# Substitutions in a minibinder against a bacterial acyltransferase

Our target is a bacterial acyltransferase: MKNFIVSIFGILFFRWAYPGFDYHNVPFRLVMKCFLAQKILRINSHVPWPVHWTSEVKGIENIQRGPESPGLSVGCYIDGRNGIIIEDNVWLGPKISIISMNHNLLDYNAYVKANPIRIGRDSLISANCIILAGVELGPHTVVAAGAVVTKSFLEGNQLIGGNPAGVIKKLDFYNENLDQLV

Our starting minibinder is: GEPKMTFEEFKKLAKEMIGVDVTEKDYKKFLYFLKILYGDNPTDEQVEQFAHDFLSGPPNLDIQ

Backbone model:
């Protein structure tokens, strides 16, 4: 009885609370926690997808997220005002900053125009990473924890890290055997 | 040698942290990135920390 009611009500509730959100990618319990913060307590209430109450998300209209929920993890800063594109099968770690907008150093009331940030498919952004304006990451780019990515790494199949981030090593193509183990 | 964290340990941690039953696919993804980030001989501390980071905001888990 309880599981039946939760399943039906959860589906209807989820579709109402977060239109267009892909329920299959986020546990229902976690979605309910986000709902409490966003809809009841009005923390991050402007964001139409589940986000953690400690995260901040700006420029939501310029974020192409697919099934991902930027800001779902603890303590993220997601500034999409100049554009963020997240391709398929991207993992976004806790406490990351994805910052698509920079101020002009000679006029703090102005900003520097840049290409949207793009995170290529099959990439992983580890904890505490900072991705700066205009950065494009190729497919299968693994960003080591704590990295500050100040420039693009378009080739893909790379581990990058450090501050400023540089290539640590090349990787093989994304391992298709991961998908065959199910 | 032996993995520093078994699938059963990973499952238990996921159940405790986010209340989900992770799959062997999720565990293999965790191991895959762990090896890329920390090599073949990660410390126990590295394994534990990365497991928590991987599970703390699980946008790509294959939900059961």
């Amino acid at each position: 009885m309880k599981n039946f009611i939760v399943s039906i009500f959860g589906i209807l509730f989820f579709r109402w609370a977060y239109p267009g959100f892909d329920y299959h990618n986020v546990p229902f319990r976690l979605v309910m926690k986000c709902f409490l913060a966003q809809k009841i307590l009005r923390i991050n209430s402007h964001v139409p997808w589940p986000v953690h109450w400690t995260s901040e998300v700006k420029g939501i209209e310029n974020i192409q997220r697919g099934p991902e929920s930027p800001g779902l993890s603890v303590g993220c800063y997601i500034d999409g005002r100049n554009g963020i594109i997240i391709e398929d099968n991207v993992w976004l770690g806790p406490k990351i900053s994805i910052i698509s907008m920079n101020h002009n150093l000679l006029d703090y009331n102005a900003y520097v125009k840049a290409n949207p940030i793009r995170i290529g498919r099959d990439s992983l952004i580890s904890a505490n990473c900072i991705i700066l304006a205009g950065v494009e990451l190729g497919p299968h780019t693994v960003v080591a924890a704590g990295a500050v990515v100040t420039k693009s790494f378009l080739e893909g199949n790379q581990l990058i890290g450090g501050n400023p981030a540089g290539v640590i090593k090349k990787l093989d193509f994304y391992n298709e055997n991961l998908d065959q183990l199910v | 040698g032996e993995p520093k964290m078994t699938f059963e340990e990973f499952k238990k941690l996921a159940k405790e942290m986010i209340g989900v039953d992770v799959t062997e696919k999720d565990y293999k993804k965790f191991l895959y990135f762990l090896k890329i980030l920390y090599g073949d001989n990660p410390t126990d501390e590295q394994v534990e920390q990365f497991a928590h980071d991987f599970l703390s905001g699980p946008p790509n888990l294959d939900i059961q």

Every structure and outcome here is computed rather than measured, with changes in binding reflecting how a structure prediction model rates each variant's interface.

## V to A at position 20, L to K at position 37

We begin with V to A at position 20 and L to K at position 37, and predicted affinity falls sharply. The binder's loop residue V20 originally touches target P27, while L37, on helix 2, rests against target V142 and A144. The variant cannot be placed reliably. A charge on that nonpolar patch may be costly, but either substitution could be responsible. We keep the starting design.

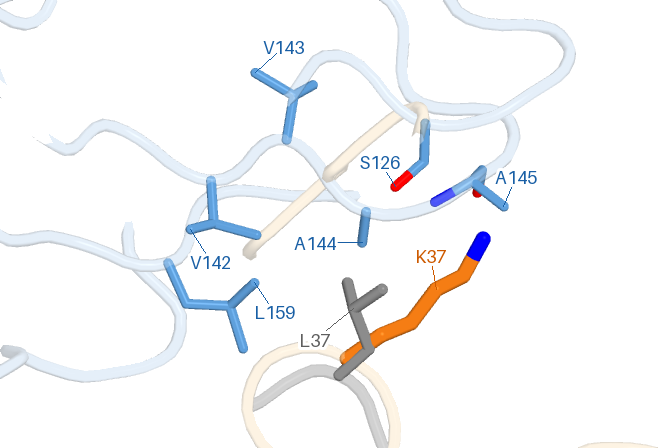
L to K at position 37, overlaid on the earlier pose, with the old side chain gray, the new one orange and target residues including V142 and A144 blue. In every panel, a dashed line is a polar contact in that particular model; only those that persist from model to model count as bonds in the text.

## V to I at position 20, D to L at position 62

With V to I at position 20 and D to L at position 62, the design is predicted to bind better. Binder I20 still touches target P27, and L62 now joins it, whereas D62 had no steady partner. Extra nonpolar surface around that proline plausibly helps, though we cannot divide the credit. Both loop substitutions enter the running best.

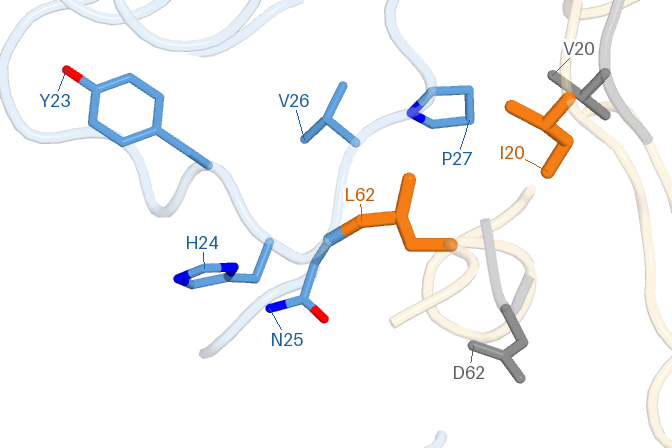
V to I at position 20 and D to L at position 62, with target N25, V26 and P27.

## I to V at position 36, L to Y at position 37

Next come I to V at position 36 and L to Y at position 37, which together rank far worse. In the running best, these helix 2 neighbours cover target V142, A144, L159 and L171. Shrinking one while enlarging the other may spoil the fit. No dependable bound arrangement emerges, and we keep neither.

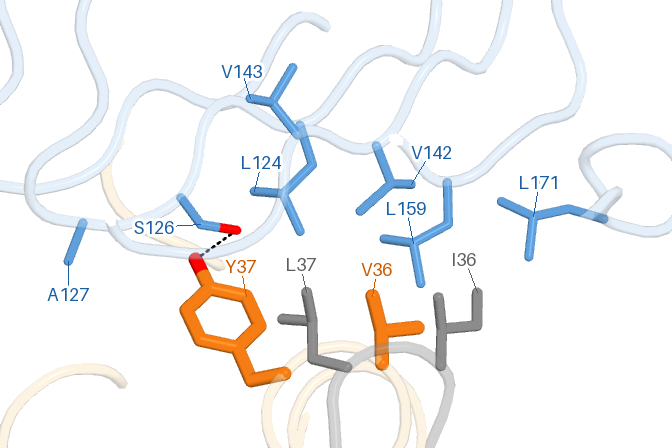
I to V at position 36 and L to Y at position 37, with target V142, L159 and L171.

## K to D at position 29

Now take K to D at position 29: predicted binding is greatly reduced. The binder's K29, on helix 2, lies against target L178, and the aspartate variant has no trustworthy placement. That lysine contact alone hardly explains so large a drop. The running best stays.

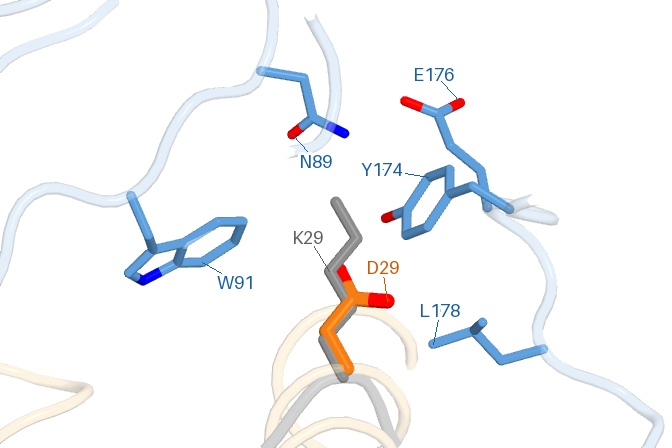
K to D at position 29, overlaid on the earlier pose, with target W91, Y174 and L178.

## G to N at position 57

This step makes G to N at position 57, and predicted affinity rises. The binder's loop glycine only grazed target S73, W91 and L92. Asparagine rests against target L72 and hydrogen bonds to the backbone of target L92. Hydrogen bonds also appear from binder S56 to target S73, and through backbone between binder E16 and target R29. The new amide may anchor the loop, and we carry it forward.

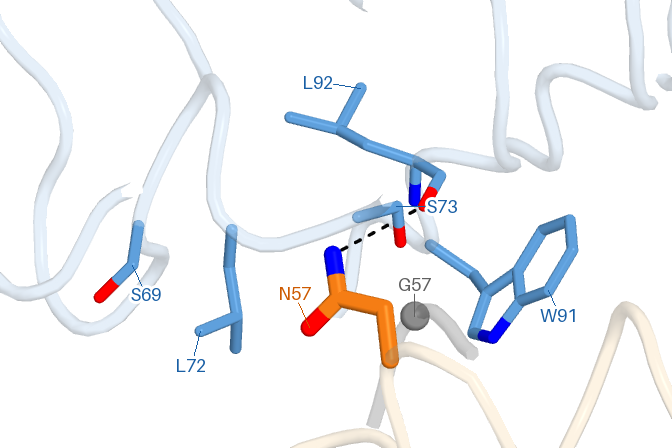
G to N at position 57, with target L72, S73 and L92.

## N to F at position 57

At the same site, N to F at position 57 ranks worse. Phenylalanine leans on target S73, giving up the asparagine's contact with target L72 and its bond to target L92. A phenyl ring cannot replace an amide's hydrogen bond to backbone, which probably matters here. We retain N57.

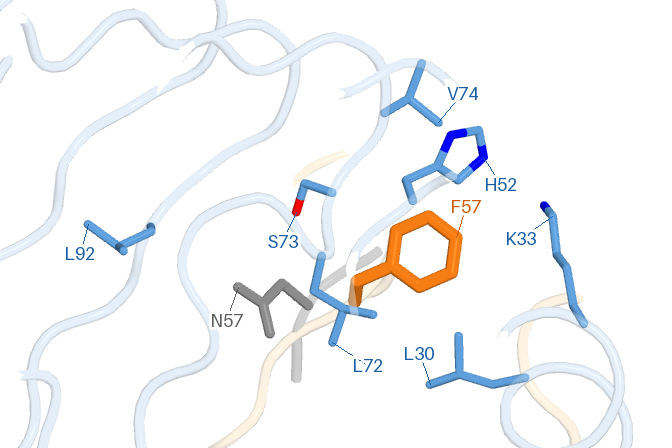
N to F at position 57, with target L72, S73 and L92.

## D to V at position 53

On helix 3, D to V at position 53 is expected to hurt badly. Binder D53 sits against target P94, and with valine the complex becomes uncertain. Perhaps the site prefers an acid, or the branched valine suits the helix poorly. D53 remains.

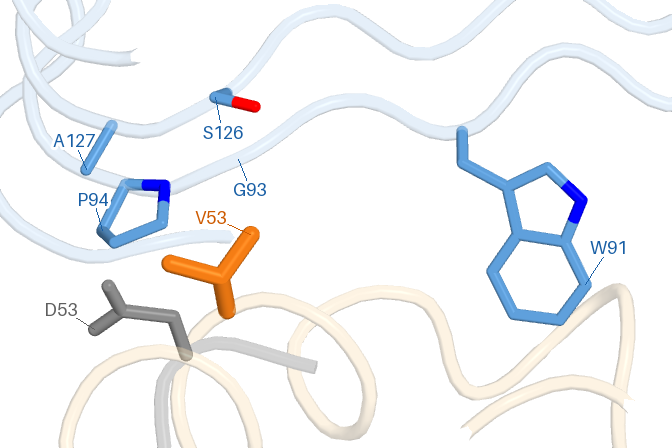
D to V at position 53, with target P94 and A127.

## L to M at position 37

With L to M at position 37, the design is predicted to bind worse. Leucine touches target V142 and A144, while methionine holds only the latter. Binder K28 gains contact with target L178 and D179, and binder Y32 with target L181, apparently without compensating. Leucine's shape seems the closer match, so we keep it.

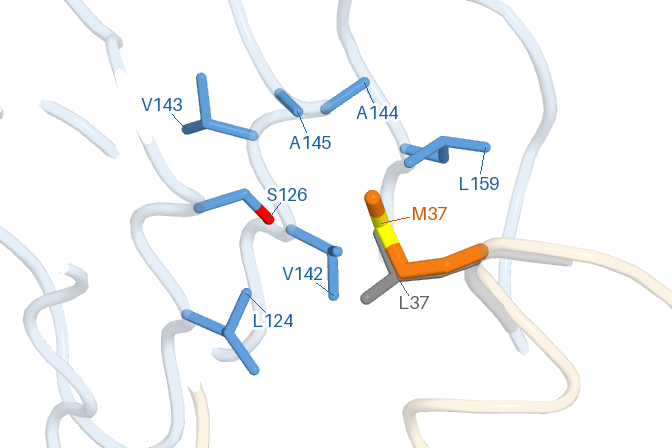
L to M at position 37, with target V142 and A144.

## D to T at position 21, L to F at position 37

Pair D to T at position 21 with L to F at position 37, and predicted affinity falls steeply. The binder's loop residue D21 has no lasting target contact, whereas L37 meets target V142 and A144. The variant finds no convincing placement. We might suspect the bulky ring, but this step does not isolate it. Both are dropped.

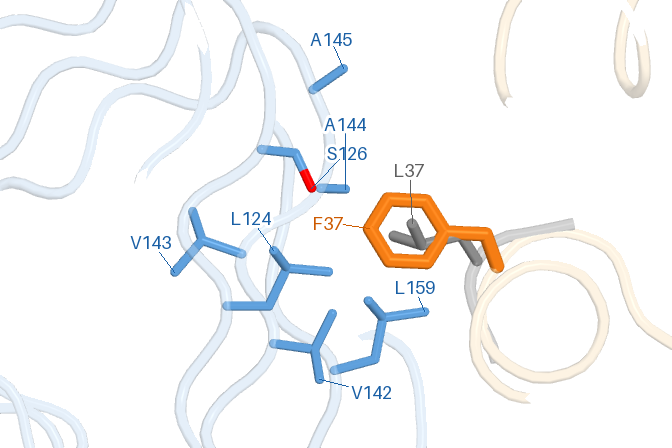
L to F at position 37, with target V142, A144 and L159.

## Y to M at position 32

Changing Y to M at position 32 leaves predicted binding much reduced. The binder's helix 2 tyrosine hydrogen bonds to target H140 and lies against target Y174 and L178. Methionine offers neither hydroxyl nor ring, which may be why no reliable complex is modelled. We hold on to Y32.

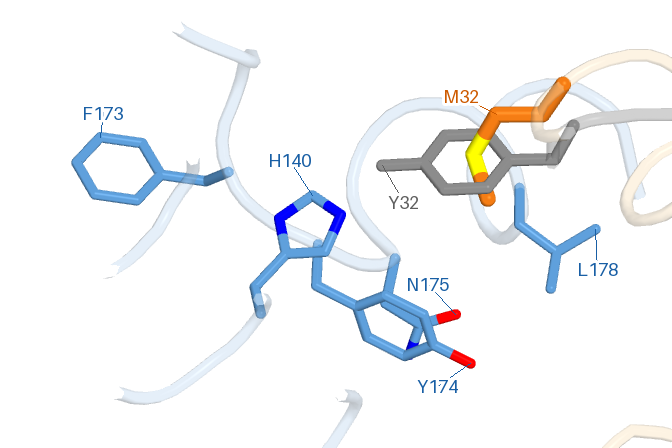
Y to M at position 32, with target H140, Y174 and L178.

## L to Y at position 61

Out in the binder's tail, L to Y at position 61 ranks worse. Neither side chain touches the target consistently in this comparison, so the contacts offer no explanation. Leucine stays.

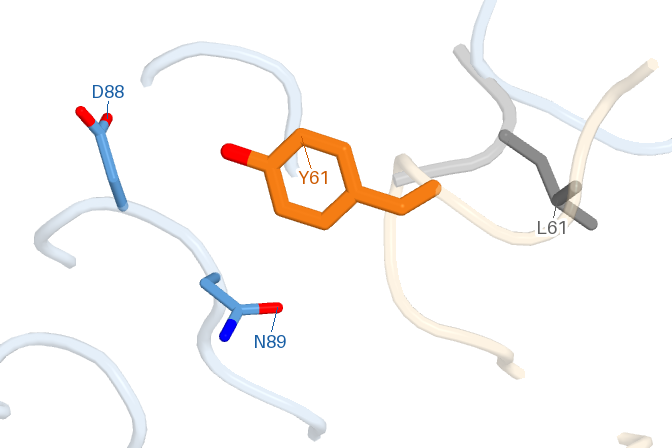
L to Y at position 61, with the old binder overlaid on the new pose and target D88 and N89 drawn.

## F to M at position 33

For F to M at position 33, predicted affinity falls a long way. Binder F33 reaches from helix 2 to L124 and V142 of the target, and the methionine variant cannot be positioned with confidence. Being nonpolar seems insufficient here; the broad, rigid ring may be needed. We keep F33.

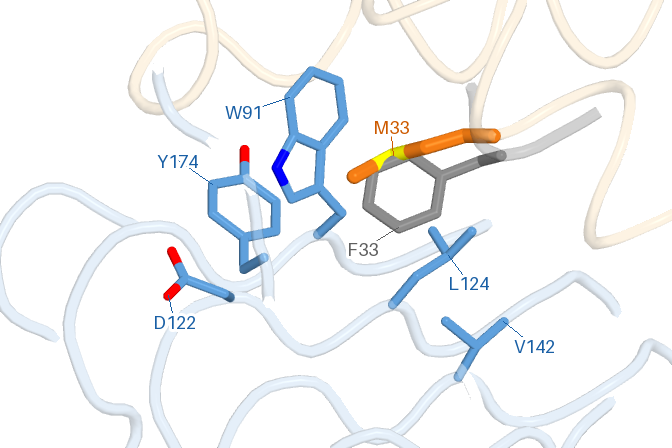
F to M at position 33, with target W91, L124 and V142.

## K to D at position 29, alongside N57

We return to K to D at position 29, and predicted binding is improved. In the running best, binder K29 touches target L178, hydrogen bonds to target N89 and forms a salt bridge with target D179. Aspartate trades these for contact with target W91 and Y174, including a hydrogen bond to that tyrosine. Binder K25 also bonds to target Y174, binder N60 gains a backbone hydrogen bond with target E68, and binder L62 meets target P50.

Recall that this substitution ranked far worse before. The only sequence difference is the binder's N57, so perhaps an anchored loop lets the aspartate settle productively. D29 joins the running best.

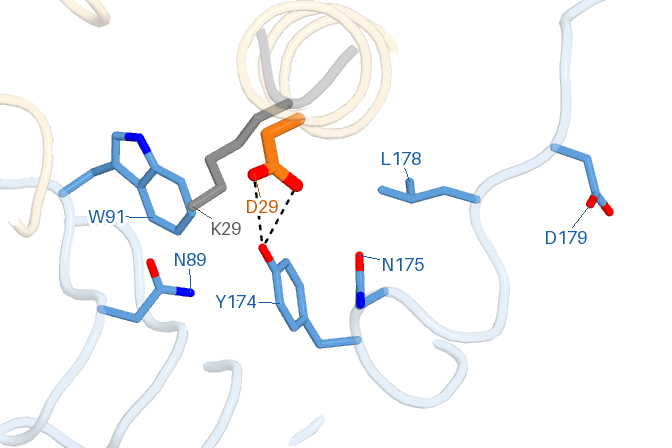
K to D at position 29, with target N89, W91, Y174 and D179.

## I to E at position 36, L to D at position 37

Together, I to E at position 36 and L to D at position 37 are expected to hurt severely. The original pair covers target V142, A144, L159 and L171, while the variant has no credible bound position. Burying acids there would likely strip away their water without supplying polar partners. Neither is kept.

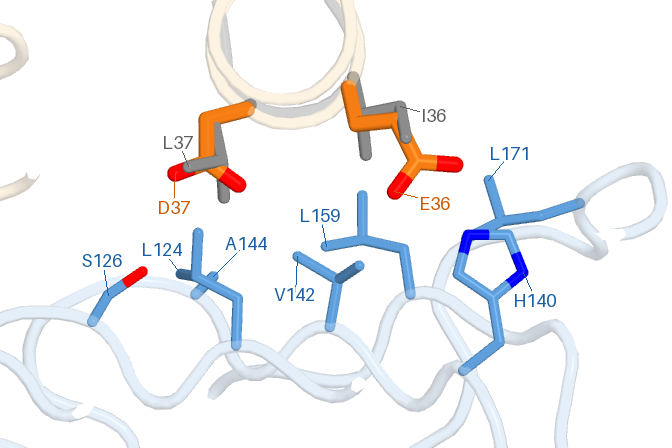
I to E at position 36 and L to D at position 37, overlaid on the earlier pose, with target V142, A144, L159 and L171.

## S to G at position 56, N to Q at position 57

This step combines S to G at position 56 with N to Q at position 57, and ranks far worse. Binder S56 hydrogen bonds to target S73, and binder N57 now bonds to the backbone of target S69 while touching target L72 and L92. The variant's placement is doubtful. Glycine removes the hydroxyl and glutamine moves the amide outward, and either could break this network. We discard both.

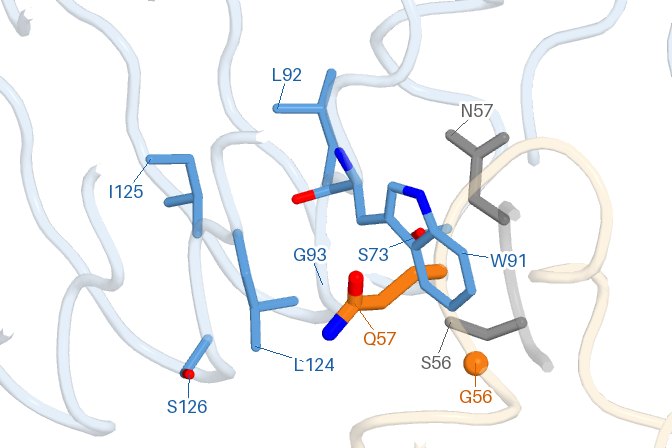
S to G at position 56 and N to Q at position 57, with target S73, W91 and L92.

## S to M at position 56, P to M at position 59

With S to M at position 56 and P to M at position 59, predicted binding is heavily reduced. Beforehand, the serine bonds to target S73 and the loop proline nestles against target N89, V90 and W91. Afterwards, no arrangement is dependable. Losing the hydroxyl, the proline's stiffness or both could account for it. The running best stands.

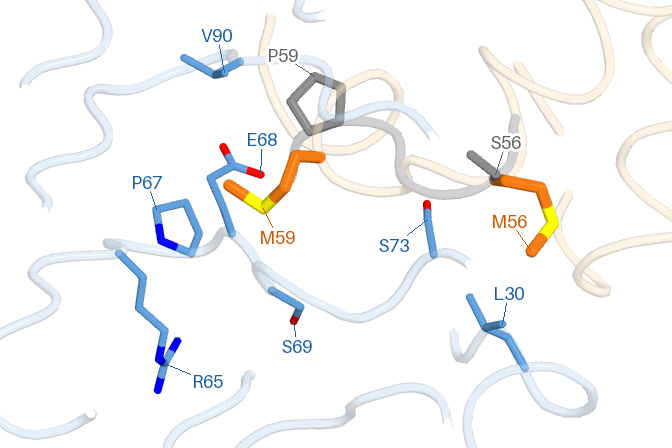
S to M at position 56 and P to M at position 59, overlaid on the earlier pose, with target S69, S73 and V90.

## D to E at position 53, I to K at position 63

After D to E at position 53 and I to K at position 63, predicted binding is essentially unchanged. Glutamate keeps target P94 and adds target A127, while lysine keeps target P67 but releases target D22. Binder I18, F50 and L61 also lose touch with target L30, L124 and P27, respectively. Gains and losses may cancel, and we adopt neither substitution.

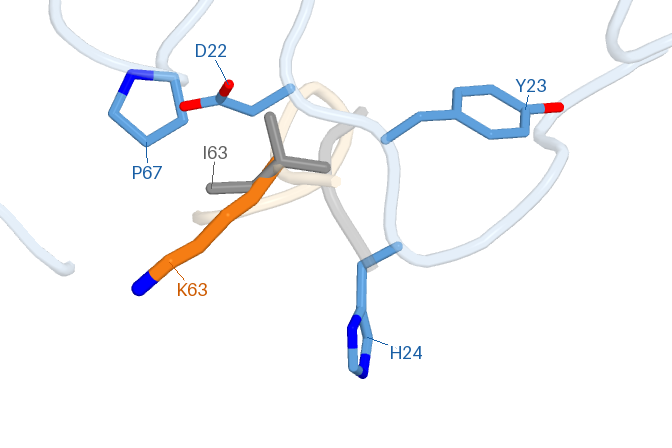
I to K at position 63, with target D22 and P67.

## L to F at position 61

Make L to F at position 61, and the design is predicted to bind far worse. Binder L61 by now rests on target P27, but phenylalanine finds no stable partner. Binder D29 stops packing against target Y174, binder N60 loses its bond with target E68, and binder L62 leaves target P50. As tyrosine also ranked worse, an aromatic ring here may unsettle the tail. We keep leucine.

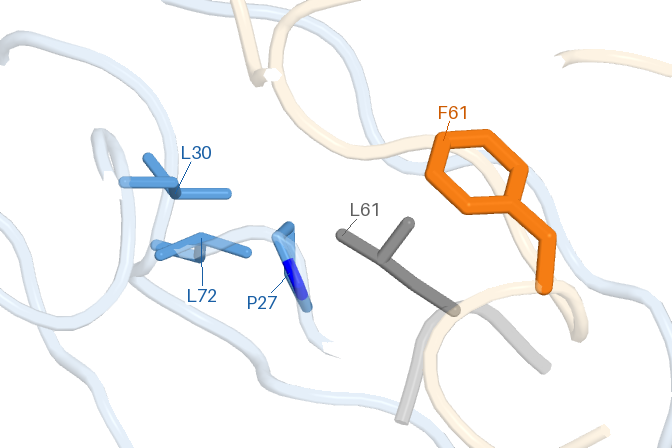
L to F at position 61, with target P27, L30 and L72.

## What this target wants from a binder

The overall best carries V to I at position 20, K to D at position 29, G to N at position 57 and D to L at position 62. It is predicted to bind far better than the start, with a confidently modelled interface.

Its sequence is: GEPKMTFEEFKKLAKEMIGIDVTEKDYKDFLYFLKILYGDNPTDEQVEQFAHDFLSNPPNLLIQ

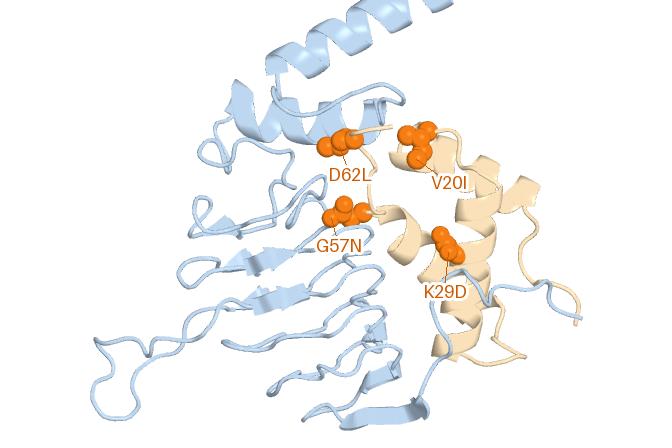
The whole final complex, with the target pale blue, the binder pale orange and side chains that differ from the start as orange spheres.

The predictions favor a closely fitted nonpolar face on binder helix 2. That means branched aliphatic I36 and L37 over the patch around target V142, aromatic F33 against target W91 and L124, and Y32 offering its hydroxyl to target H140. Methionine at 32, 33 or 37 is disfavored, as is every tested pair that puts a charge or ring at 37. Aspartate at 29, bonding to target Y174, is favored only with binder N57 present.

Further along, the predictions favor an acid over valine at binder position 53, beside target P94. They favor short hydrogen bonding side chains at 56 and 57, reaching target S73 and nearby backbone, and proline at 59 against target W91, although 56 and 59 change only in pairs. Finally, they favor aliphatic loop residues: binder I20 and L61 around target P27, and binder L62 against target F21 and P50. Aromatic rings at binder positions 57 and 61 are expected to hurt and are best avoided.